The target was an exosome subunit from Thermoplasmata, with this sequence: MNRSFSSLNARAICHSTEDIEKVRQSMLNALGEIELHVSVAKGHHGNPMEIIEARTEKMREIDGVFKKMQAEDLEAIDRTIESRIDDACNLFLRLSKQDAFHEIIRLATDDDAIAIRIKIRAYPAKRENAIAQAREYLATAQDKLSSA

The starting design was a helical minibinder of 76 residues: MSEEQRELVRLLEIAEQIDDPDDPSLDGFLALASPSVARTARSLPPEDRRRYVRALRRANRADELVWRRRLLAARR

Here is the predicted structure of the unmutated complex.
Amino acid sequence: MNRSFSSLNARAICHSTEDIEKVRQSMLNALGEIELHVSVAKGHHGNPMEIIEARTEKMREIDGVFKKMQAEDLEAIDRTIESRIDDACNLFLRLSKQDAFHEIIRLATDDDAIAIRIKIRAYPAKRENAIAQAREYLATAQDKLSSA
Amino acid sequence: MSEEQRELVRLLEIAEQIDDPDDPSLDGFLALASPSVARTARSLPPEDRRRYVRALRRANRADELVWRRRLLAARR
């Protein structure tokens, strides 16, 4: 079994202006059936916020996120891959919270998004190797979308 | 005047400070809105509705920035 990633962590904010059940549904639409953990925080002037978090180590669930994405967004991630990978071999991407509610998985155009951090399995664990691994994964993911 | 009406007036005053005529995210923002925010938005004329949403987005951004600063401080 070819495991490109070891884990995924996702986080979204449910603002006081938003419906928590809708934001939870956005997360589930993007991530699949996954356990969500909600904590309460306070923002400016004490406005309440709910922080929704999820984690998985199952490659199938991580693959599921990429399989739901649009071809043009996979190309955009590939094109910008070096800016998305840090020295700890984490890949960062952000998905539209609003589009996900409508079951459309798109890269976010603003900061109020589903923030995703994916740990890339690279050996040795160096950024340059993680970049190469991510590019190989994205090439395969793009091929799968074009063959559907 | 109800508390919701006072908050609406405050948010509209904040929105008047910035003019962004091209804001394609209105429907996206309202798709996730709580029942009370959605009801208020539906009660407004389109231009006021856009200003209302813009003000809420700014307030949400401020809340997020405060939270992020607290998160970073806690890690130190």
């Amino acid at each position: 079994m070819n495991r490109s990633f070891s884990s995924l962590n996702a986080r979204a904010i449910c603002h006081s202006t938003e419906d928590i059940e809708k934001v939870r549904q956005s997360m589930l639409n993007a991530l699949g059936e996954i356990e969500l953990h909600v904590s309460v925080a306070k923002g400016h002037h004490g406005n309440p916020m709910e922080i929704i978090e999820a984690r998985t180590e199952k490659m199938r669930e991580i693959d599921g996120v990429f399989k739901k994405m649009q071809a043009e967004d996979l190309e955009a991630i590939d094109r910008t891959i070096e800016s998305r990978i840090d020295d700890a071999c984490n890949l960062f991407l952000r998905l539209s919270k609003q589009d996900a509610f409508h079951e459309i998985i798109r890269l976010a155009t603003d900061d109020d998004a589903i923030a995703i951090r994916i740990k890339i399995r690279a050996y040795p664990a160096k950024r340059e190797n993680a970049i190469a691994q991510a590019r190989e994964y994205l090439a395969t993911a793009q091929d799968k979308l074009s063959s559907a | 005047m109800s508390e919701e009406q006072r908050e609406l007036v405050r948010l509209l005053e904040i929105a008047e400070q910035i003019d962004d005529p091209d804001d394609p995210s209105l429907d996206g923002f309202l798709a996730l809105a709580s029942p009370s925010v959605a009801r208020t938005a539906r009660s407004l004329p389109p231009e006021d509705r856009r200003r209302y949403v813009r003000a809420l987005r700014r307030a949400n951004r401020a809340d997020e920035l405060v939270w992020r600063r607290r998160l970073l401080a806690a890690r130190r």

Every structure and every effect on binding described here was computed, not measured.

The starting binder touched two neighbouring regions. Its second helix and the following loop met the target's Thr17 to Asp19 loop, with binder Leu32 nestled among target Glu18, Lys22, Lys97, Gln98 and Phe101. Its fourth helix lay over the target's strands, placing binder Asn60 by target His15 and Thr17, binder Asp63 by target Gly43, His44 and Asn47, and binder Trp67 on target Arg11, Ile13, Met49 and Ile51. Each variant was built on, and compared with, the best design so far, called the parent.

The first variant, S34Y with P35T and R70L, ranked far worse. In the parent, binder Ser34 hydrogen-bonded to the backbone of target Thr17, and binder Arg70 to that of target Lys42, while binder Pro35 only grazed the target. Tyrosine may have crowded the loop, but the variant could not be placed reliably, so the cause stayed open.

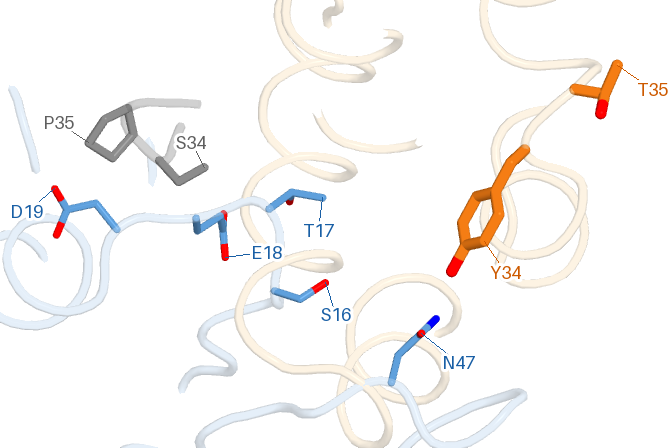
S34Y and P35T laid onto the parent's pose near target Ser16 to Asp19, with old side chains gray, new ones orange and target residues blue. Here and below, any dashes link polar atoms that lie close in one sampled model; some don't hold up in repeat predictions, and the text doesn't count them.

Together, A62G, D63E and R70L were predicted to be strongly deleterious. Binder Gly62 and Leu70 made no lasting contact. Binder Glu63, one carbon longer than aspartate, kept the hydrogen bond to target Asn47 but lost the one to the His44 backbone, along with the packing on Met49. The fourth helix had probably loosened at several points.

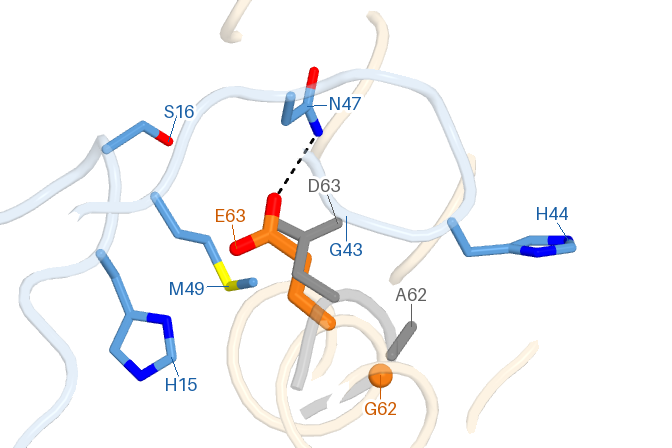
D63E and A62G beside target Gly43, His44, Asn47 and Met49.

With F29L, A31K and S34G, computed binding went down sharply. Binder Ala31 had rested on target His102, and Ser34 had bonded to the target's Thr17 loop, while binder Phe29 was peripheral. Lysine brought charge near target Lys22 and glycine added flexibility, but no trustworthy pose emerged to test either explanation.

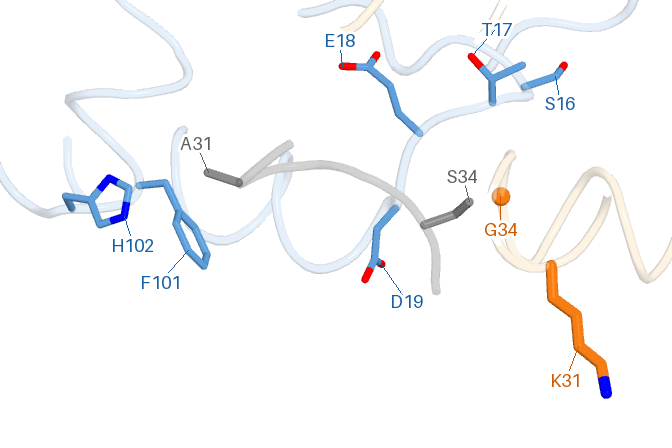
S34G and A31K near target Ser16 to Asp19, Phe101 and His102.

Combining L56Y, R61N and D63E made the modelled interface deteriorate badly. Binder Tyr56 still touched target Thr17. Binder Asn61 traded the arginine's salt bridge with target Asp111 for hydrogen bonds to the backbone of that loop, and binder Glu63 lost target Asn47. The new contacts apparently did not make up for those given away.

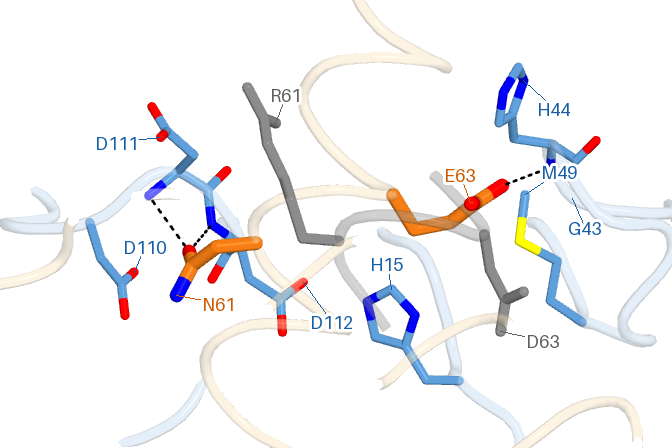
D63E and R61N with target His15, Gly43, His44, Met49 and Asp110 to Asp112.

G28A, L32Y and N60S were predicted to diminish binding greatly. Binder Gly28 had only brushed target Gln98, but the other replacements disturbed both regions, changing the Leu32 that filled the target's helical pocket and the Asn60 that bonded to target Thr17. Without a dependable pose, their effects could not be separated.

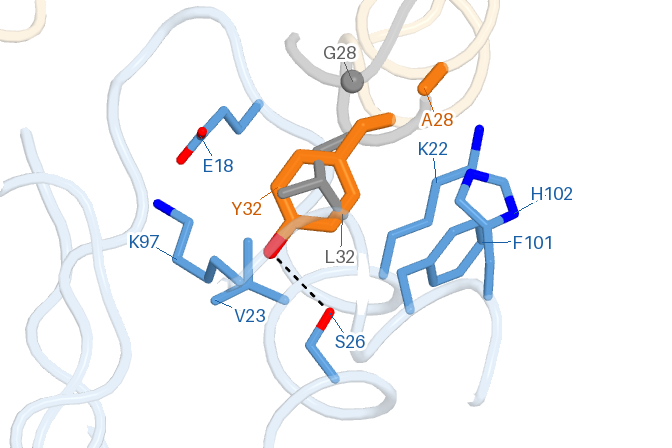
L32Y and G28A near target Glu18, Lys22, Lys97, Phe101 and His102.

A variant carrying L32A, S34F, R61I and R70Y ranked far below the parent. Its position on the target was uncertain. Alanine would be expected to leave the pocket of binder Leu32 underfilled, and the other replacements removed polar side chains that had faced target Thr17, Asp111 and Lys42.

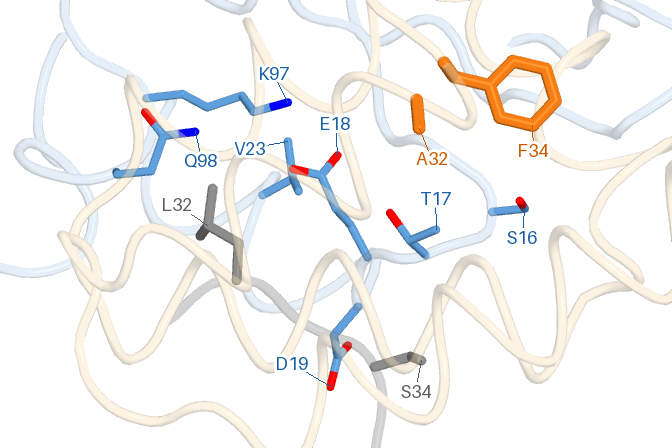
L32A and S34F laid onto the parent's pose by target Ser16 to Asp19, Lys97 and Gln98.

A31Q alone was predicted to be deleterious. Binder Gln31 kept the alanine's backbone hydrogen bond to target Lys22 and its packing on His102, so the contacts did not explain the decline.

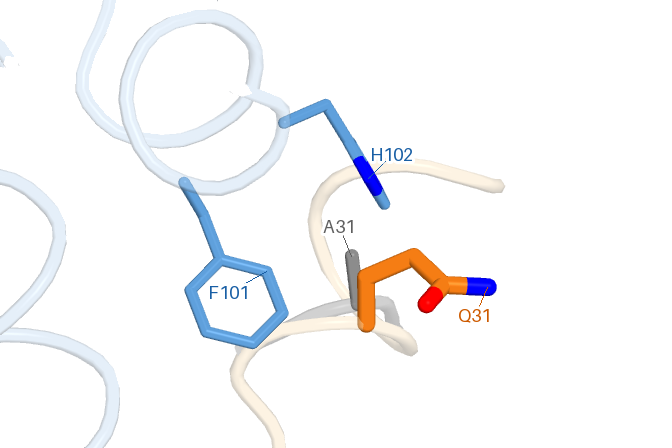
A31Q beside target Phe101 and His102.

For L32F, S34T and R61Q, computed binding went down. Binder Phe32 retained the leucine's neighbours and also reached target Val23. Binder Thr34 kept the backbone pairing with target Thr17 but not the serine's additional hydrogen bond, and binder Gln61 lost touch with target Asp111. The lost polar contacts offered one explanation, although the larger ring could also have contributed.

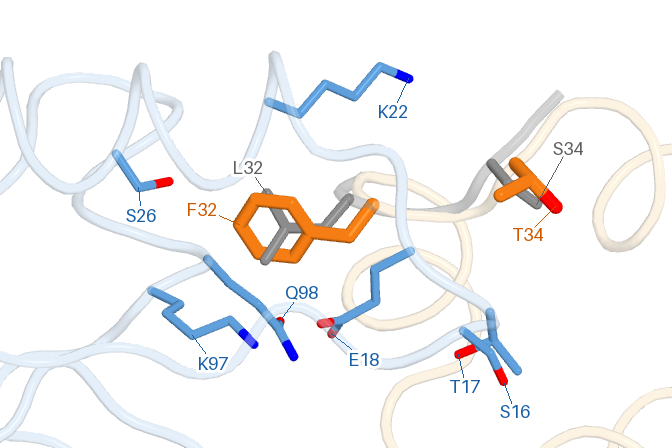
L32F and S34T among target Thr17, Glu18, Lys22, Lys97 and Gln98.

When N60R, D63H and V66Y were introduced, the modelled interface deteriorated severely. The parent's compact Asn60, Asp63 and Val66 had fitted against target His15, Thr17 and the stretch around His44. Larger side chains may have held the helix away, though no credible pose was available to show it.

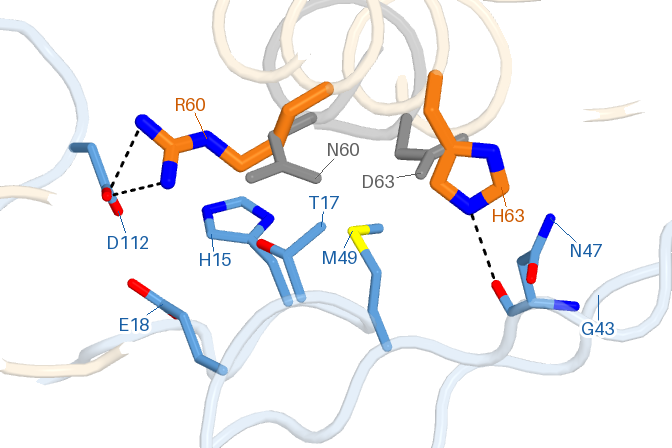
D63H and N60R near target His15, Thr17, Gly43, Asn47 and Met49.

D63P by itself ranked far worse. Proline cannot reproduce the hydrogen bonds that binder Asp63 made to target His44 and Asn47, and it tends to bend a helix. Either could explain why the binder no longer settled convincingly on the target.

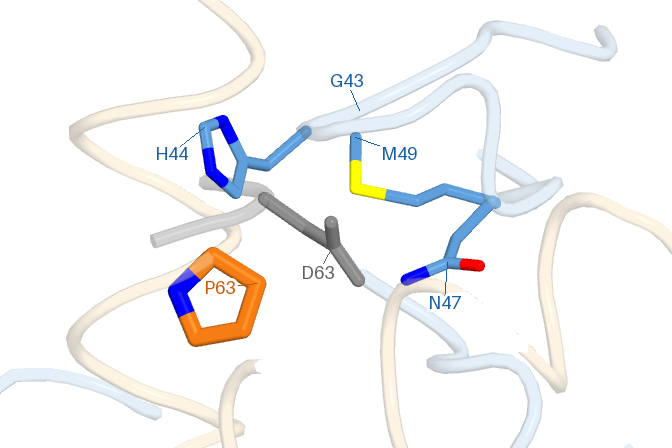
D63P laid onto the parent's pose by target Gly43, His44, Asn47 and Met49.

L26F, A31P, V37T and A41V were predicted to be highly deleterious as a set. Binder positions 26 and 41 stayed off the interface, and binder Thr37 gained a hydrogen bond to the backbone of target Thr17. However, binder Pro31 lost the bond to target Lys22, and binder Asn60 lost its own to Thr17, suggesting a shift that reached beyond the replaced residues.

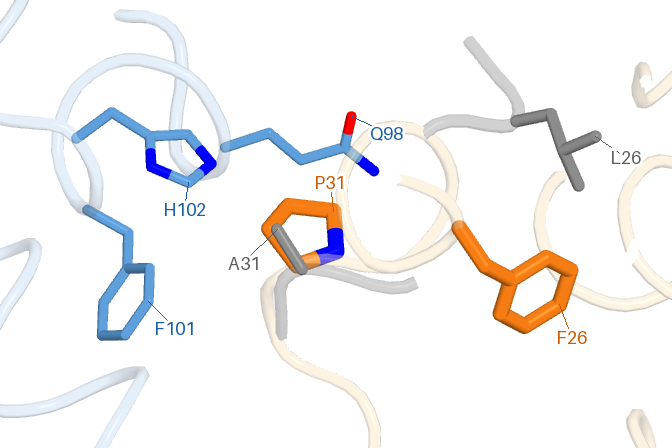
A31P and L26F with target Gln98, Phe101 and His102.

With L32R, R61H, W67E and R70E, computed binding fell steeply. No reliable pose remained. Charges had replaced the large hydrophobic side chains of binder Leu32 and Trp67, and the arginines facing target Asp111 and Lys42 were gone, so several causes were plausible.

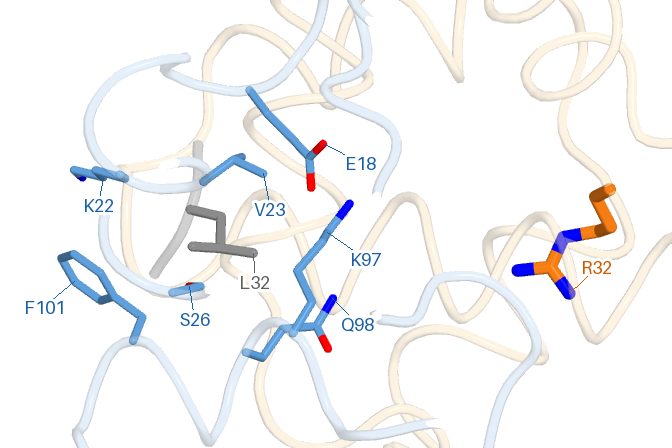
L32R laid onto the parent's pose among target Glu18, Lys22, Lys97, Gln98 and Phe101.

On its own, N60S was predicted to diminish binding severely. Binder Asn60 had packed on target His15 while hydrogen-bonding to Thr17, and serine was probably too short to do both. The binder's placement became uncertain, as in the earlier variants that changed this position, which suggested that a modest polar residue was a major anchor.

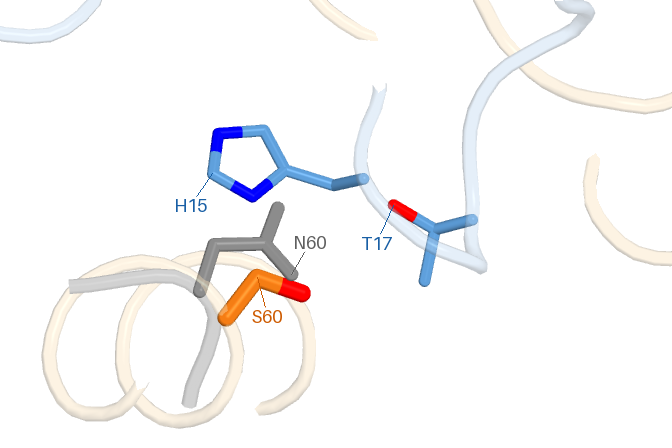
N60S beside target His15 and Thr17.

The single replacement L32N ranked much worse. Binder Asn32 kept the backbone pairing with target Asp19 and found a hydrogen bond to Ser26, but let go of Lys97, Gln98 and Phe101. Asparagine is close to leucine in size, so the pocket appeared to need nonpolar surface. Although lined with polar residues, it offered the carbon stems of their side chains for packing.

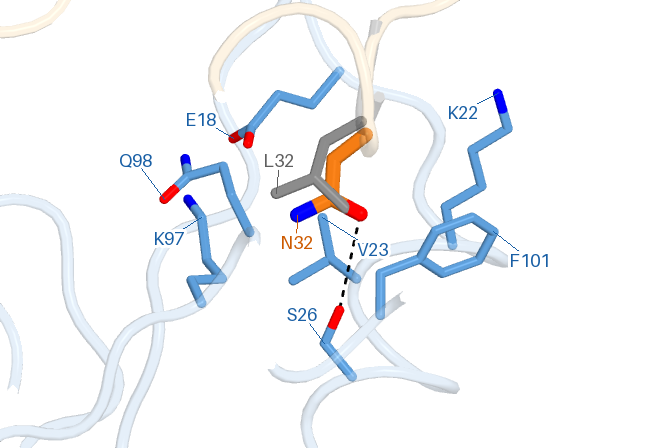
L32N among target Glu18, Lys22, Ser26, Lys97, Gln98 and Phe101.

E64R was predicted to be beneficial. Binder Glu64 had only packed on target Ile13. Arginine kept that contact, hydrogen-bonded to target His15 and formed salt bridges with Asp111 and Asp112, so a positive charge seemed to suit this acidic loop. Binder Arg68 also ceased to sit near the like-charged target Arg11. This variant became the parent.

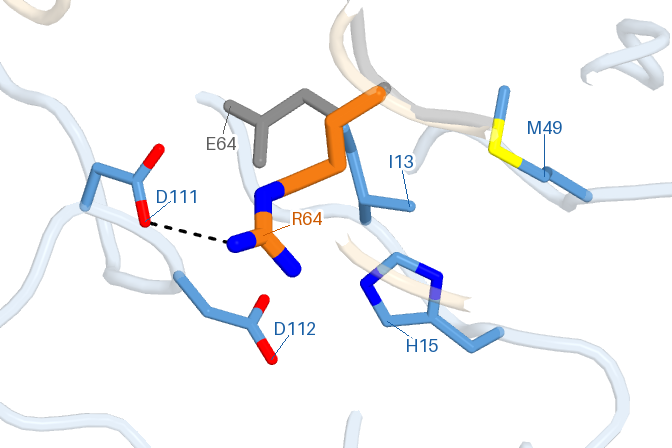
E64R with target Ile13, His15, Asp111 and Asp112.

A15E was predicted to be neutral. Binder Ala15 had no stable contact, and glutamate merely grazed target Asp111, probably too lightly for their like charges to matter. The replacement was not kept.

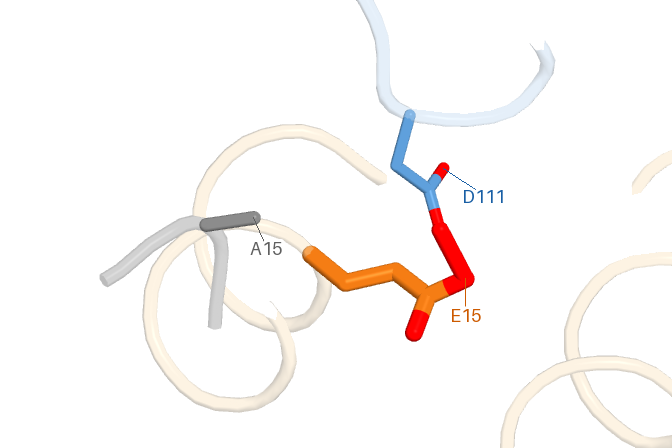
A15E near target Asp111, with the old binder laid onto the new pose.

With E7S, L11E and S34N, the modelled interface improved. The binder's first helix now engaged the target: Ser7 hydrogen-bonded to target Arg117, Glu11 formed a salt bridge with target Arg11, and the unchanged Glu3 reached target Asn90 and Arg117. In the binder's loop, Asn34 kept the pairing with target Thr17 and added a hydrogen bond to the Ser16 backbone. Either region might have supplied the gain, and all three replacements passed into the new parent.

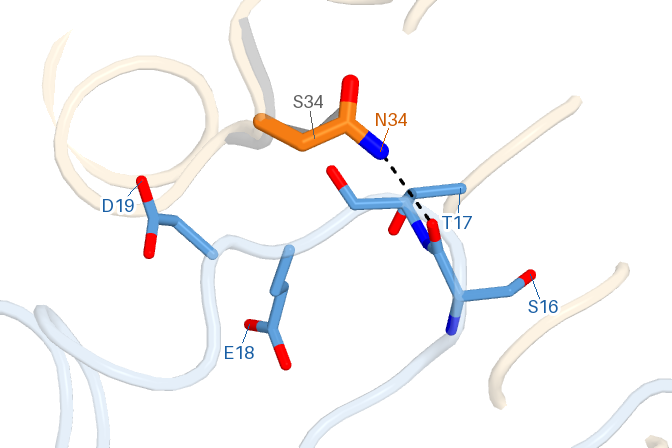
S34N against target Ser16, Thr17, Glu18 and Asp19.

E3D, Q5E, S25D and A31S together were predicted to boost binding. Binder Asp3 kept the hydrogen bond to target Asn90 and the salt bridge with Lys119, while binder Glu4 took over the bridge to Arg117. Binder Glu11 switched from target Arg11 to Arg94, and binder Arg6 met target Asp86. Binder Ser31 preserved the backbone bond to target Lys22, and binder Glu5 and Asp25 made no persistent contact. The first helix may have seated better, but no replacement was tested separately. All four were carried forward.

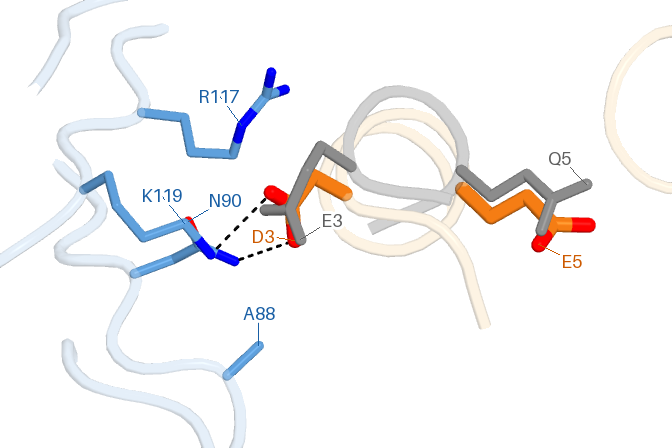
E3D and Q5E with target Ala88, Asn90, Arg117 and Lys119.

After D22E, R42L, V66A and W67Y, computed binding was essentially unchanged. Binder positions 22 and 42 lay off the interface. Binder Ala66 held target His44 but not Gly43, and binder Tyr67 covered target Ala41, Met49 and Ile51 while losing Arg11 and Ile13. The smaller side chains seemed tolerable in this combination, but the parent was retained.

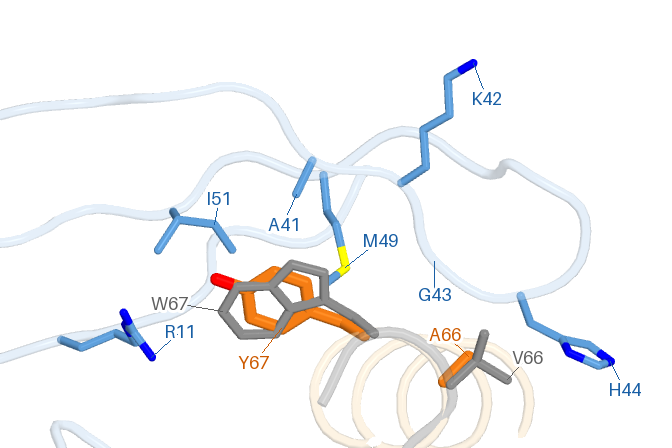
W67Y and V66A by target Arg11, Ala41, Gly43, His44, Met49 and Ile51.

The best design carried E3D, Q5E, E7S, L11E, S25D, A31S, S34N and E64R. It ranked far better than the start and had a confidently predicted interface. Its sequence was: MSDEERSLVRELEIAEQIDDPDDPDLDGFLSLANPSVARTARSLPPEDRRRYVRALRRANRADRLVWRRRLLAARR

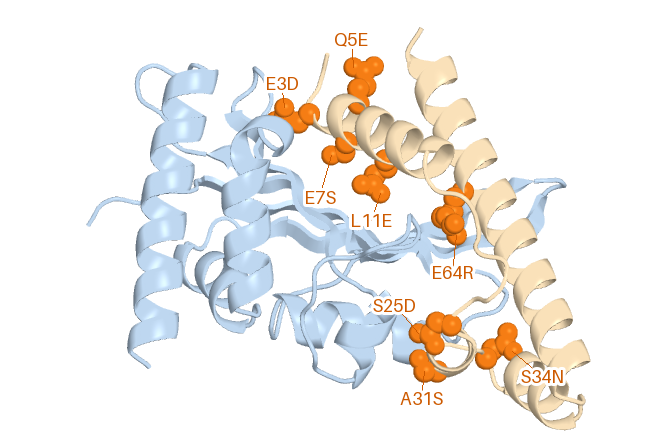
The final complex, with the target pale blue, the binder pale orange and side chains that differ from the start as orange spheres.

For this target, the predictions favored keeping leucine at binder position 32, in the pocket by target Lys97, Gln98 and Phe101, asparagine at 60 against target His15 and Thr17, and aspartate at 63 by target His44 and Asn47. They also favored arginine at binder position 64, facing target Asp111 and Asp112. Each of these positions was probed by a single replacement.

Mostly from combined replacements, they favored a small residue at binder position 31, a compact hydrogen-bonding one at 34, and an aromatic ring at 67 over target Met49 and Ile51. The preferred first helix presented acidic side chains at 3, 4 and 11 to the target's Lys119, Arg117 and Arg94, with serine at 7. The predictions weighed against a polar residue at binder position 32, serine at 60, proline at 63 and glutamine at 31, and, less conclusively, against bulky rings at 34 or lengthening the side chain at 63.